# Reading a nanobody interface with a bacterial NUDIX protein

The target, a bacterial NUDIX domain-containing protein: MSGKSAANSAADTSWESDGPRTHRVAVGAYIFREGRVLLVKRMNPPYTFAPPGGRLNVGEDPETGLRREVREETGLEIELLGLAHYWYGSMDGAKPELLCMNFLAESAEEDVRLSDEHSASVWASRADIESGTIQTLDEKGYGYRPEDILLAFDLYLQRQGVAR

The starting nanobody: EVQLQASGGGFVQPGGSLRLSCAASGSPISRYSVGWFRQAPGKEREFVSAIYSYGGGKSYYADSVKGRFTISRDNSKNTVYLQMNSLRAEDTATYYCAPLGWGPGGGYYKYWGQGTQVTVSS

This is the structural model for those sequences.
Amino acid sequence: MSGKSAANSAADTSWESDGPRTHRVAVGAYIFREGRVLLVKRMNPPYTFAPPGGRLNVGEDPETGLRREVREETGLEIELLGLAHYWYGSMDGAKPELLCMNFLAESAEEDVRLSDEHSASVWASRADIESGTIQTLDEKGYGYRPEDILLAFDLYLQRQGVAR
Amino acid sequence: EVQLQASGGGFVQPGGSLRLSCAASGSPISRYSVGWFRQAPGKEREFVSAIYSYGGGKSYYADSVKGRFTISRDNSKNTVYLQMNSLRAEDTATYYCAPLGWGPGGGYYKYWGQGTQVTVSS
Repeated sequence: MSGKSAANSAADTSWESDGPRTHRVAVGAYIFREGRVLLVKRMNPPYTFAPPGGRLNVGEDPETGLRREVREETGLEIELLGLAHYWYGSMDGAKPELLCMNFLAESAEEDVRLSDEHSASVWASRADIESGTIQTLDEKGYGYRPEDILLAFDLYLQRQGVAR
Repeated sequence: EVQLQASGGGFVQPGGSLRLSCAASGSPISRYSVGWFRQAPGKEREFVSAIYSYGGGKSYYADSVKGRFTISRDNSKNTVYLQMNSLRAEDTATYYCAPLGWGPGGGYYKYWGQGTQVTVSS
């Protein structure tokens, strides 16, 4: 079990008495604009392109946390469309495991202003993902699977079809 | 759901060669990036090699095996191969294959199966 509380923080009576807080949680967004998805290049392992996102703060709901992380990392404001998928595991095999929830989103804005946590950005087409020109898995196999990014494209189009 | 089965291990002398197979069932291997990992007694499991599902099958190798091991994929046989040449005693381990990347139920492979034993000794 990762993420143990410090002894002093374990004295918090109301919330911790309802059960342990044992999982690290992150959120990420597949942000779509004009048939492309935004991917950002990580500055920490794995050094791959990924949907923007990050860890939730204690007490922060997933939508609020995701909007905050996206704004911090890219400068974008987004419209959330719903959950795409999740994964559970270690970022690089050395870091503690976390649960990451990935959402579908849209942006009306194209101009990305990256934080220092990412070195590049790209608005990737489906073909870009299929061709493998954008590295989303590192040499040890960590990172976002192309098939899950392609699934996000499928889910996005499905939701757009239903809205019509 | 893809099921991957490693096979082809055995006993071999130093300097010898073996080819391991990672056969897929339940789904086409072409849909998955696949990795080889190994675990020697008393050591942690370590990465050996990977082949992407996209990008023309881009391949990656741990430094300890570069130039000696070659990963490949044959979609018609639904199998990924690891050709191991110039084997050394330190290559002795149980070898596992797994789908790679983060995703539902498999972002980091959570069930490793039995693996296949490779033993390199005189």

The site combined a target strand, Tyr86 to Gly89, with a loop running through Leu137 to Arg145 and the helices flanking that loop. The nanobody met it mainly through CDR2 and CDR3, with help from its framework.

Nothing was measured in a laboratory; all structures and effects were computed. Each variant was compared with the template, the best design up to that point. Numbering is sequential along each chain, rather than by an antibody scheme, and mutated positions are always the binder's.

## Arginine 31 to phenylalanine, serine 33 to arginine

In CDR1, Arg31 grazed target Glu147 and Ser33 grazed target Leu137. According to the structural model, the two mutations decreased binding. No reliable pose emerged, so neither could be singled out, although arginine may have been too bulky for serine's place.

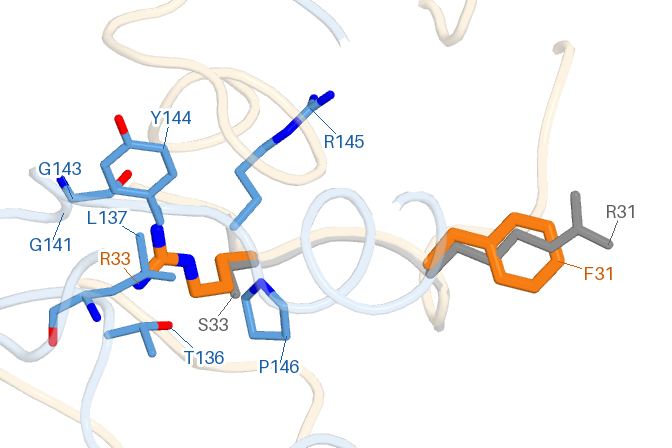
Arg31 to Phe and Ser33 to Arg, laid onto the template's pose near target Leu137 and Arg145, with old side chains gray, new ones orange and target residues blue. Only one of the repeated predictions is pictured each time, with dashes for its possible hydrogen bonds; the text follows the consensus of the predictions, so the two can differ.

## Tyrosine 108 to phenylalanine

Tyr108 in CDR3 lay against target Tyr142 and hydrogen-bonded to it. Following the mutation, the binder was predicted to bind more tightly, and it became the template. Phe108 contacted target Lys140, Gly141 and Tyr142, while binder Tyr109 also reached Tyr142. Losing the hydroxyl probably let the ring settle more fully against the loop.

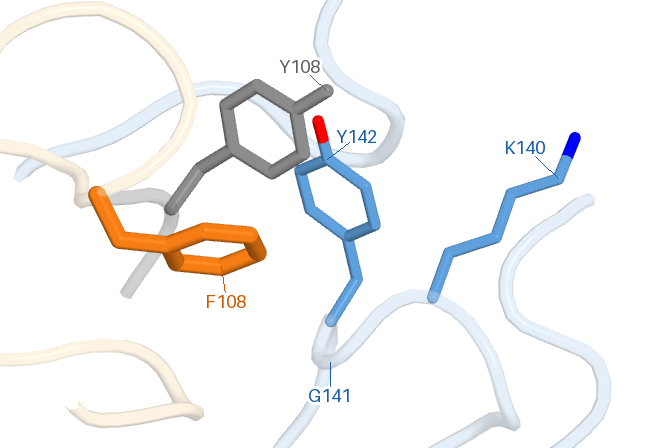
Tyr108 to Phe beside target Lys140, Gly141 and Tyr142, with the old binder laid onto the new pose.

## Phenylalanine 108 to glutamate

Phe108 now covered target Lys140 through Tyr142. Given glutamate there, the variant was expected to fall far short of the template. It had no dependable pose. Despite the nearby lysine, this patch apparently favored a nonpolar partner over a carboxylate, which is costly to strip of water.

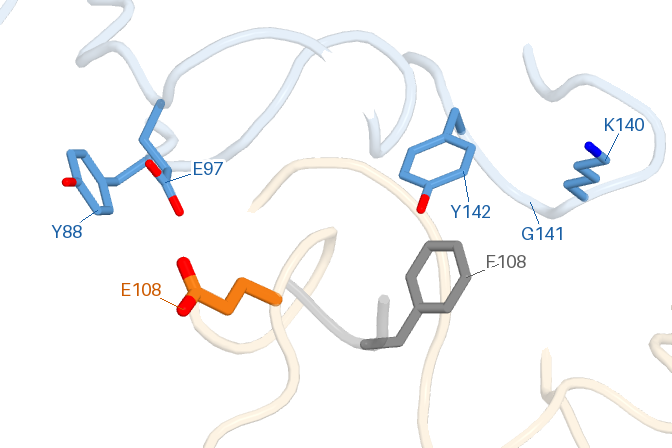
Phe108 to Glu near target Lys140, Gly141 and Tyr142.

## Glycine 103 to aspartate

Gly103 in CDR3 formed a backbone-to-backbone hydrogen bond with target Tyr88. With aspartate in place, predicted binding stayed about level, and the template was retained. The bond survived, and binder Gly106 added another to Tyr88. Because these bonds use main-chain atoms, the side chain could plausibly change without disturbing them.

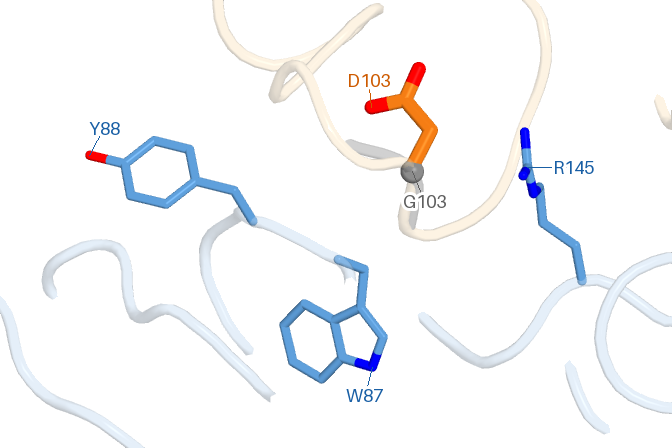
Gly103 to Asp near target Trp87, Tyr88 and Arg145.

## Phenylalanine 108 to glycine

This mutation removed the ring resting on target Lys140 through Tyr142. The model indicated that it decreased binding. Gly108 held no stable contact, and although framework Phe47 gained one with target Lys140, that apparently could not replace the lost nonpolar surface.

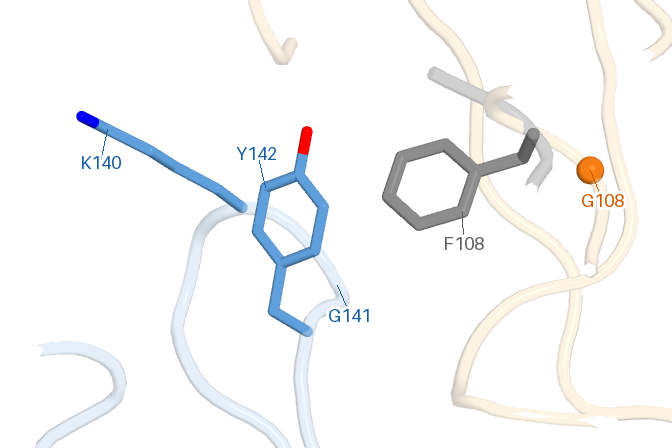
Phe108 to Gly beside target Lys140, Gly141 and Tyr142.

## Tyrosine 32 to asparagine

Tyr32 in CDR1 only brushed target Arg145 and Glu147. After the mutation, the binder was predicted to hold the target more tightly, making it the new template. Asn32 kept just a faint contact with Glu147, so the contacts did not explain the gain.

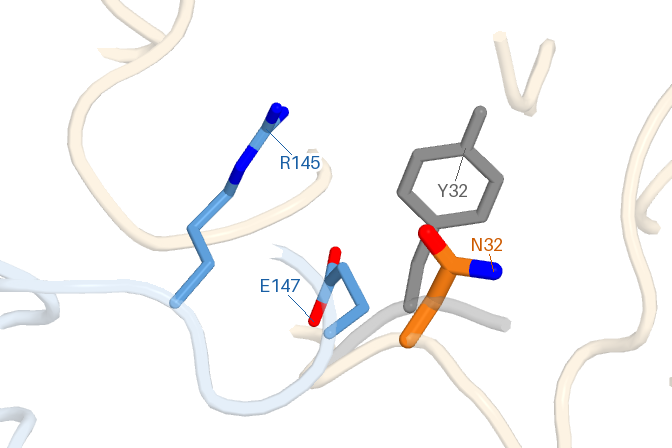
Tyr32 to Asn near target Arg145 and Glu147.

## Asparagine 32 to tyrosine, alanine 50 to valine, glycine 101 to serine

Asn32 grazed target Glu147, Ala50 in CDR2 grazed target Glu139, and Gly101 in CDR3 bonded backbone to backbone with target Gly141. Given all three mutations, the variant was expected to bind far less well than the template. No credible pose was found. Restoring Tyr32 undid an earlier gain, and the other two may have crowded the interface, but their shares could not be separated.

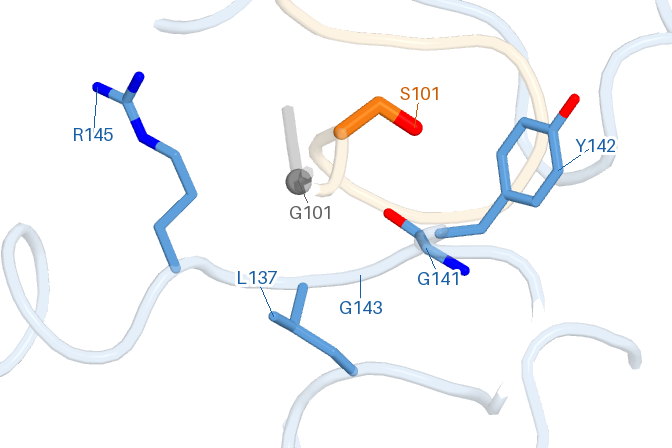
Gly101 to Ser, laid onto the template's pose near target Gly141, Tyr142 and Gly143.

## Serine 33 to isoleucine, tyrosine 109 to lysine

Ser33 lightly touched target Leu137 and Pro146. Tyr109 in CDR3 lay against target Gly89, Ser90, Glu97 and Tyr142, hydrogen-bonding to Glu97 and the Ser90 backbone. With both mutations in place, predicted binding fell steeply, leaving no trustworthy pose. Lysine probably could not reproduce tyrosine's flat packing surface, though Ile33 may also have contributed.

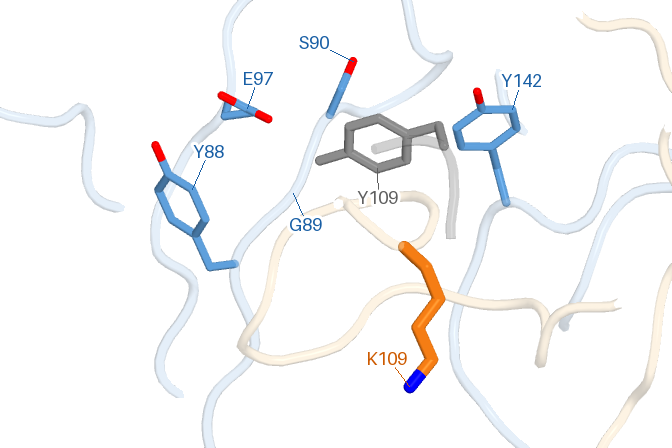
Tyr109 to Lys, laid onto the template's pose near target Gly89, Ser90, Glu97 and Tyr142.

## Tyrosine 52 to valine, tyrosine 54 to valine, phenylalanine 108 to isoleucine

In CDR2, Tyr52 contacted target Leu137 and hydrogen-bonded to the backbone of Leu137 and Asp138, while Tyr54 lay on target Glu130, Pro146 and Leu150. Phe108 covered target Lys140 through Tyr142. According to the model, the three mutations left binding essentially unaffected, and they were not kept.

Val52 still touched target Leu137, Val54 met Glu130, Gly132 and Pro146, and Ile108 retained Tyr142. Binder Ser33 gained a backbone hydrogen bond to target Glu147, while Tyr109 lost some contacts and Lys110 lost its salt bridge to target Glu97. Smaller nonpolar side chains seemingly preserved enough packing.

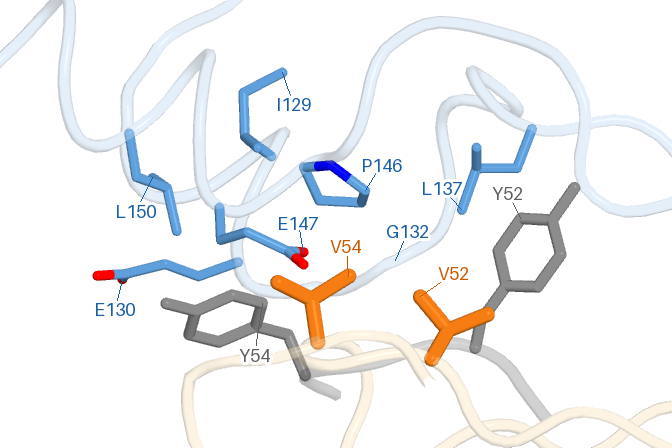
Tyr52 to Val and Tyr54 to Val near target Glu130, Leu137 and Pro146.

## Leucine 100 to isoleucine

Leu100 in CDR3 rested on target Gly141. Following the mutation, the binder was predicted to bind about as tightly as the template, which stayed unchanged. Ile100 made the same contact, suggesting that either branching pattern fitted.

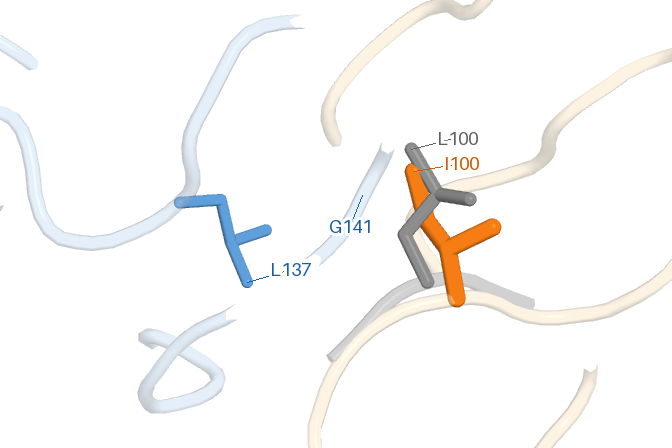
Leu100 to Ile beside target Leu137 and Gly141.

## Proline 104 to glycine, phenylalanine 108 to tyrosine, lysine 110 to tyrosine

Within CDR3, Pro104 lay on target Tyr86, Phe108 covered target Lys140 through Tyr142, and Lys110 formed a salt bridge with target Glu97. Given these mutations, the variant was expected to trail the template by a wide margin. None of the new residues held a stable contact, and binder Gly103 and Tyr109 lost their hydrogen bonds to target Tyr88 and Ser90, respectively. Removing a rigid proline and a charge pair together may have loosened the whole loop.

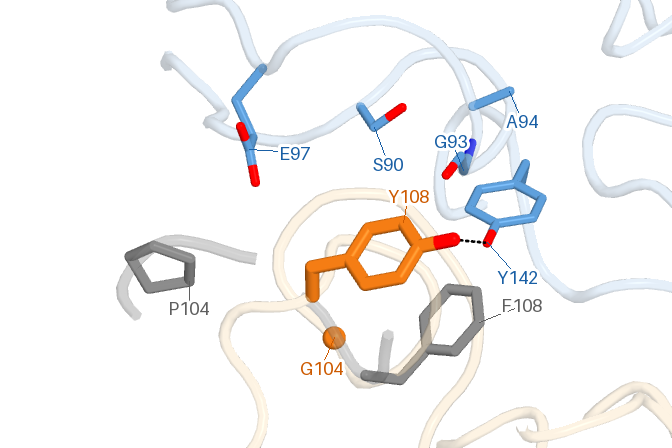
Pro104 to Gly and Phe108 to Tyr, with target Ser90, Glu97 and Tyr142 drawn and the old binder laid onto the new pose.

## Glycine 101 to serine, tryptophan 102 to methionine

Gly101 bonded to the backbone of target Gly141. Its neighbor Trp102 nestled among target Pro46, Trp87, Met91 and Tyr142 through Tyr144, with hydrogen bonds to Ser90, Gly143 and Arg145. With both mutations in place, computed binding dropped sharply.

The pose shifted: Ser101 bonded to target Arg145, and Met102 moved to target His85 and Leu151. Methionine probably could not fill the space of the broad indole ring, but Ser101 had also appeared in another much weaker prediction and could share the responsibility.

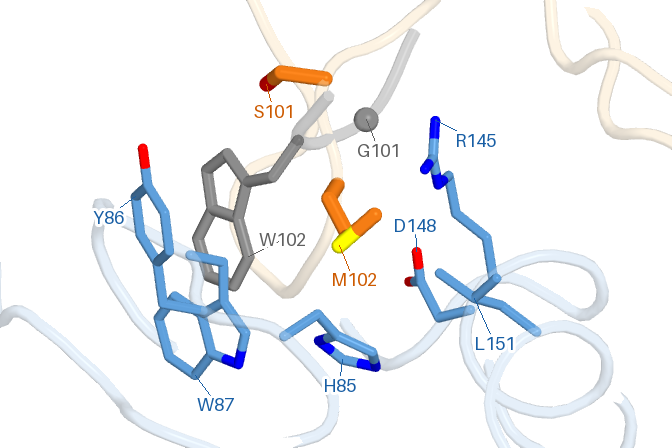
Gly101 to Ser and Trp102 to Met near target His85, Arg145 and Leu151, with the old binder laid onto the new pose.

## Tyrosine 52 to histidine, glycine 107 to asparagine

Tyr52 touched target Leu137 and bonded to the backbone there and at Asp138, while Gly107 in CDR3 only skimmed target Tyr88. According to the structural model, the pair greatly increased binding, and both entered the template.

His52 kept the Leu137 packing and the Asp138 bond, and Asn107 added a hydrogen bond to the Tyr88 backbone. Framework Phe47 lost contact with target Glu139. A compact ring and an extra link to the strand may both have helped, but neither was tested alone.

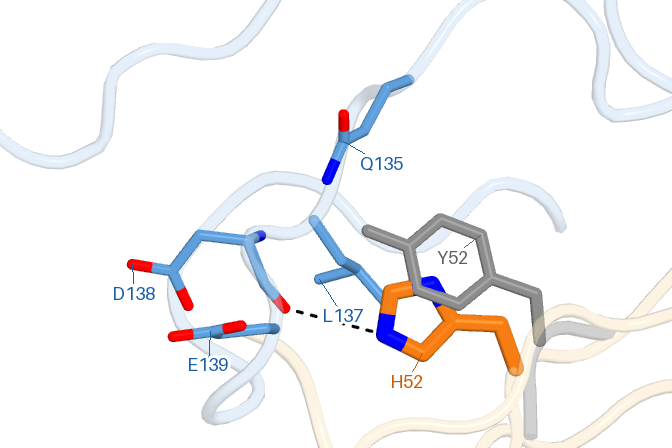
Tyr52 to His near target Leu137, Asp138 and Glu139.

## Tyrosine 54 to asparagine, glycine 103 to arginine, glycine 106 to serine

Tyr54 lay on target Glu130, Pro146, Glu147 and Leu150. Gly103 held its backbone bond to target Tyr88, and Gly106 had no stable contact. Following these mutations, tighter binding was predicted, and all three were carried forward.

Asn54 hydrogen-bonded to the backbone of target Ile129 while still touching Glu130 and Pro146. Arg103 kept the Tyr88 bond and lay against target Arg145 despite their like charges, and Ser106 remained uninvolved. Binder Tyr109 gained packing with target Glu97, while Trp102 lost it with target Tyr142. The new hydrogen bond was a plausible contributor, though no mutation was isolated.

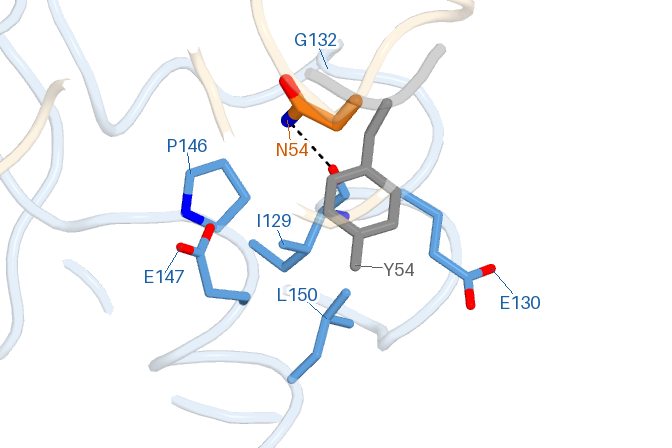
Tyr54 to Asn near target Ile129, Glu130 and Pro146.

## Phenylalanine 108 to tyrosine

In this template, Phe108 rested on target Gly141 and Tyr142. Given the restored hydroxyl, the variant was expected to fall short of the template in binding. Tyr108 touched only Tyr142, again suggesting that a wholly nonpolar side chain sat better against this loop.

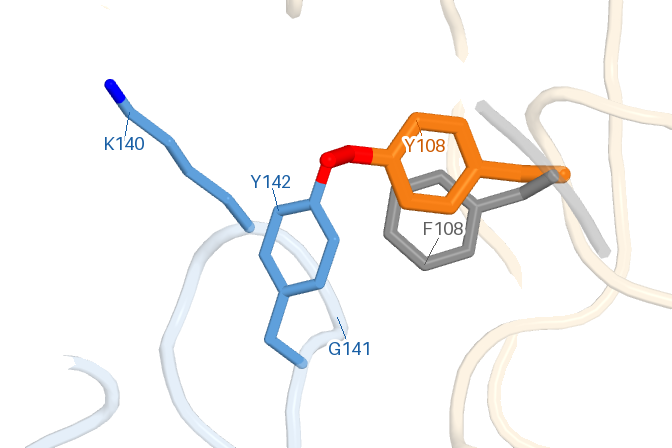
Phe108 to Tyr beside target Lys140, Gly141 and Tyr142.

## The final design and what the target wants

The best design carried Asn32, His52, Asn54, Arg103, Ser106, Asn107 and Phe108. It was predicted to bind far better than the starting nanobody, with a confidently modelled interface.

Its sequence: EVQLQASGGGFVQPGGSLRLSCAASGSPISRNSVGWFRQAPGKEREFVSAIHSNGGGKSYYADSVKGRFTISRDNSKNTVYLQMNSLRAEDTATYYCAPLGWRPGSNFYKYWGQGTQVTVSS

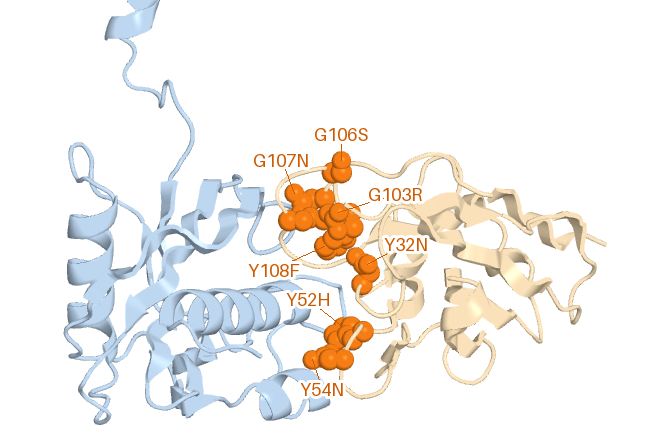
The final complex, with the target pale blue, the binder pale orange and side chains that differ from the start as orange spheres.

The predictions favored an interface carried by CDR3. Binder Trp102 supplied a large ring beside target Trp87 and Met91, Gly101 bonded to the target Gly141 backbone, and Pro104 covered target Tyr86. Binder Tyr109 and Lys110 engaged target Glu97 through a hydrogen bond and a salt bridge. These residues were changed only in combinations, all with large predicted losses, so keeping them was the safer course.

The clearest preference was for a nonpolar side chain at binder position 108, against target Tyr142. Phenylalanine was favored, and isoleucine was tolerated alongside other mutations; tyrosine, glycine and especially glutamate were choices to avoid. Position 100 accepted leucine or isoleucine, and position 103, which bonded through its backbone, tolerated either charge.

Around this core, the predictions favored compact polar side chains that reached the target's backbone: binder His52 to Asp138, Asn54 to Ile129 and Asn107 to Tyr88, each introduced with other mutations. In CDR1 they preferred asparagine to tyrosine at position 32, and both variants that enlarged Ser33 were disfavored, although neither changed it alone.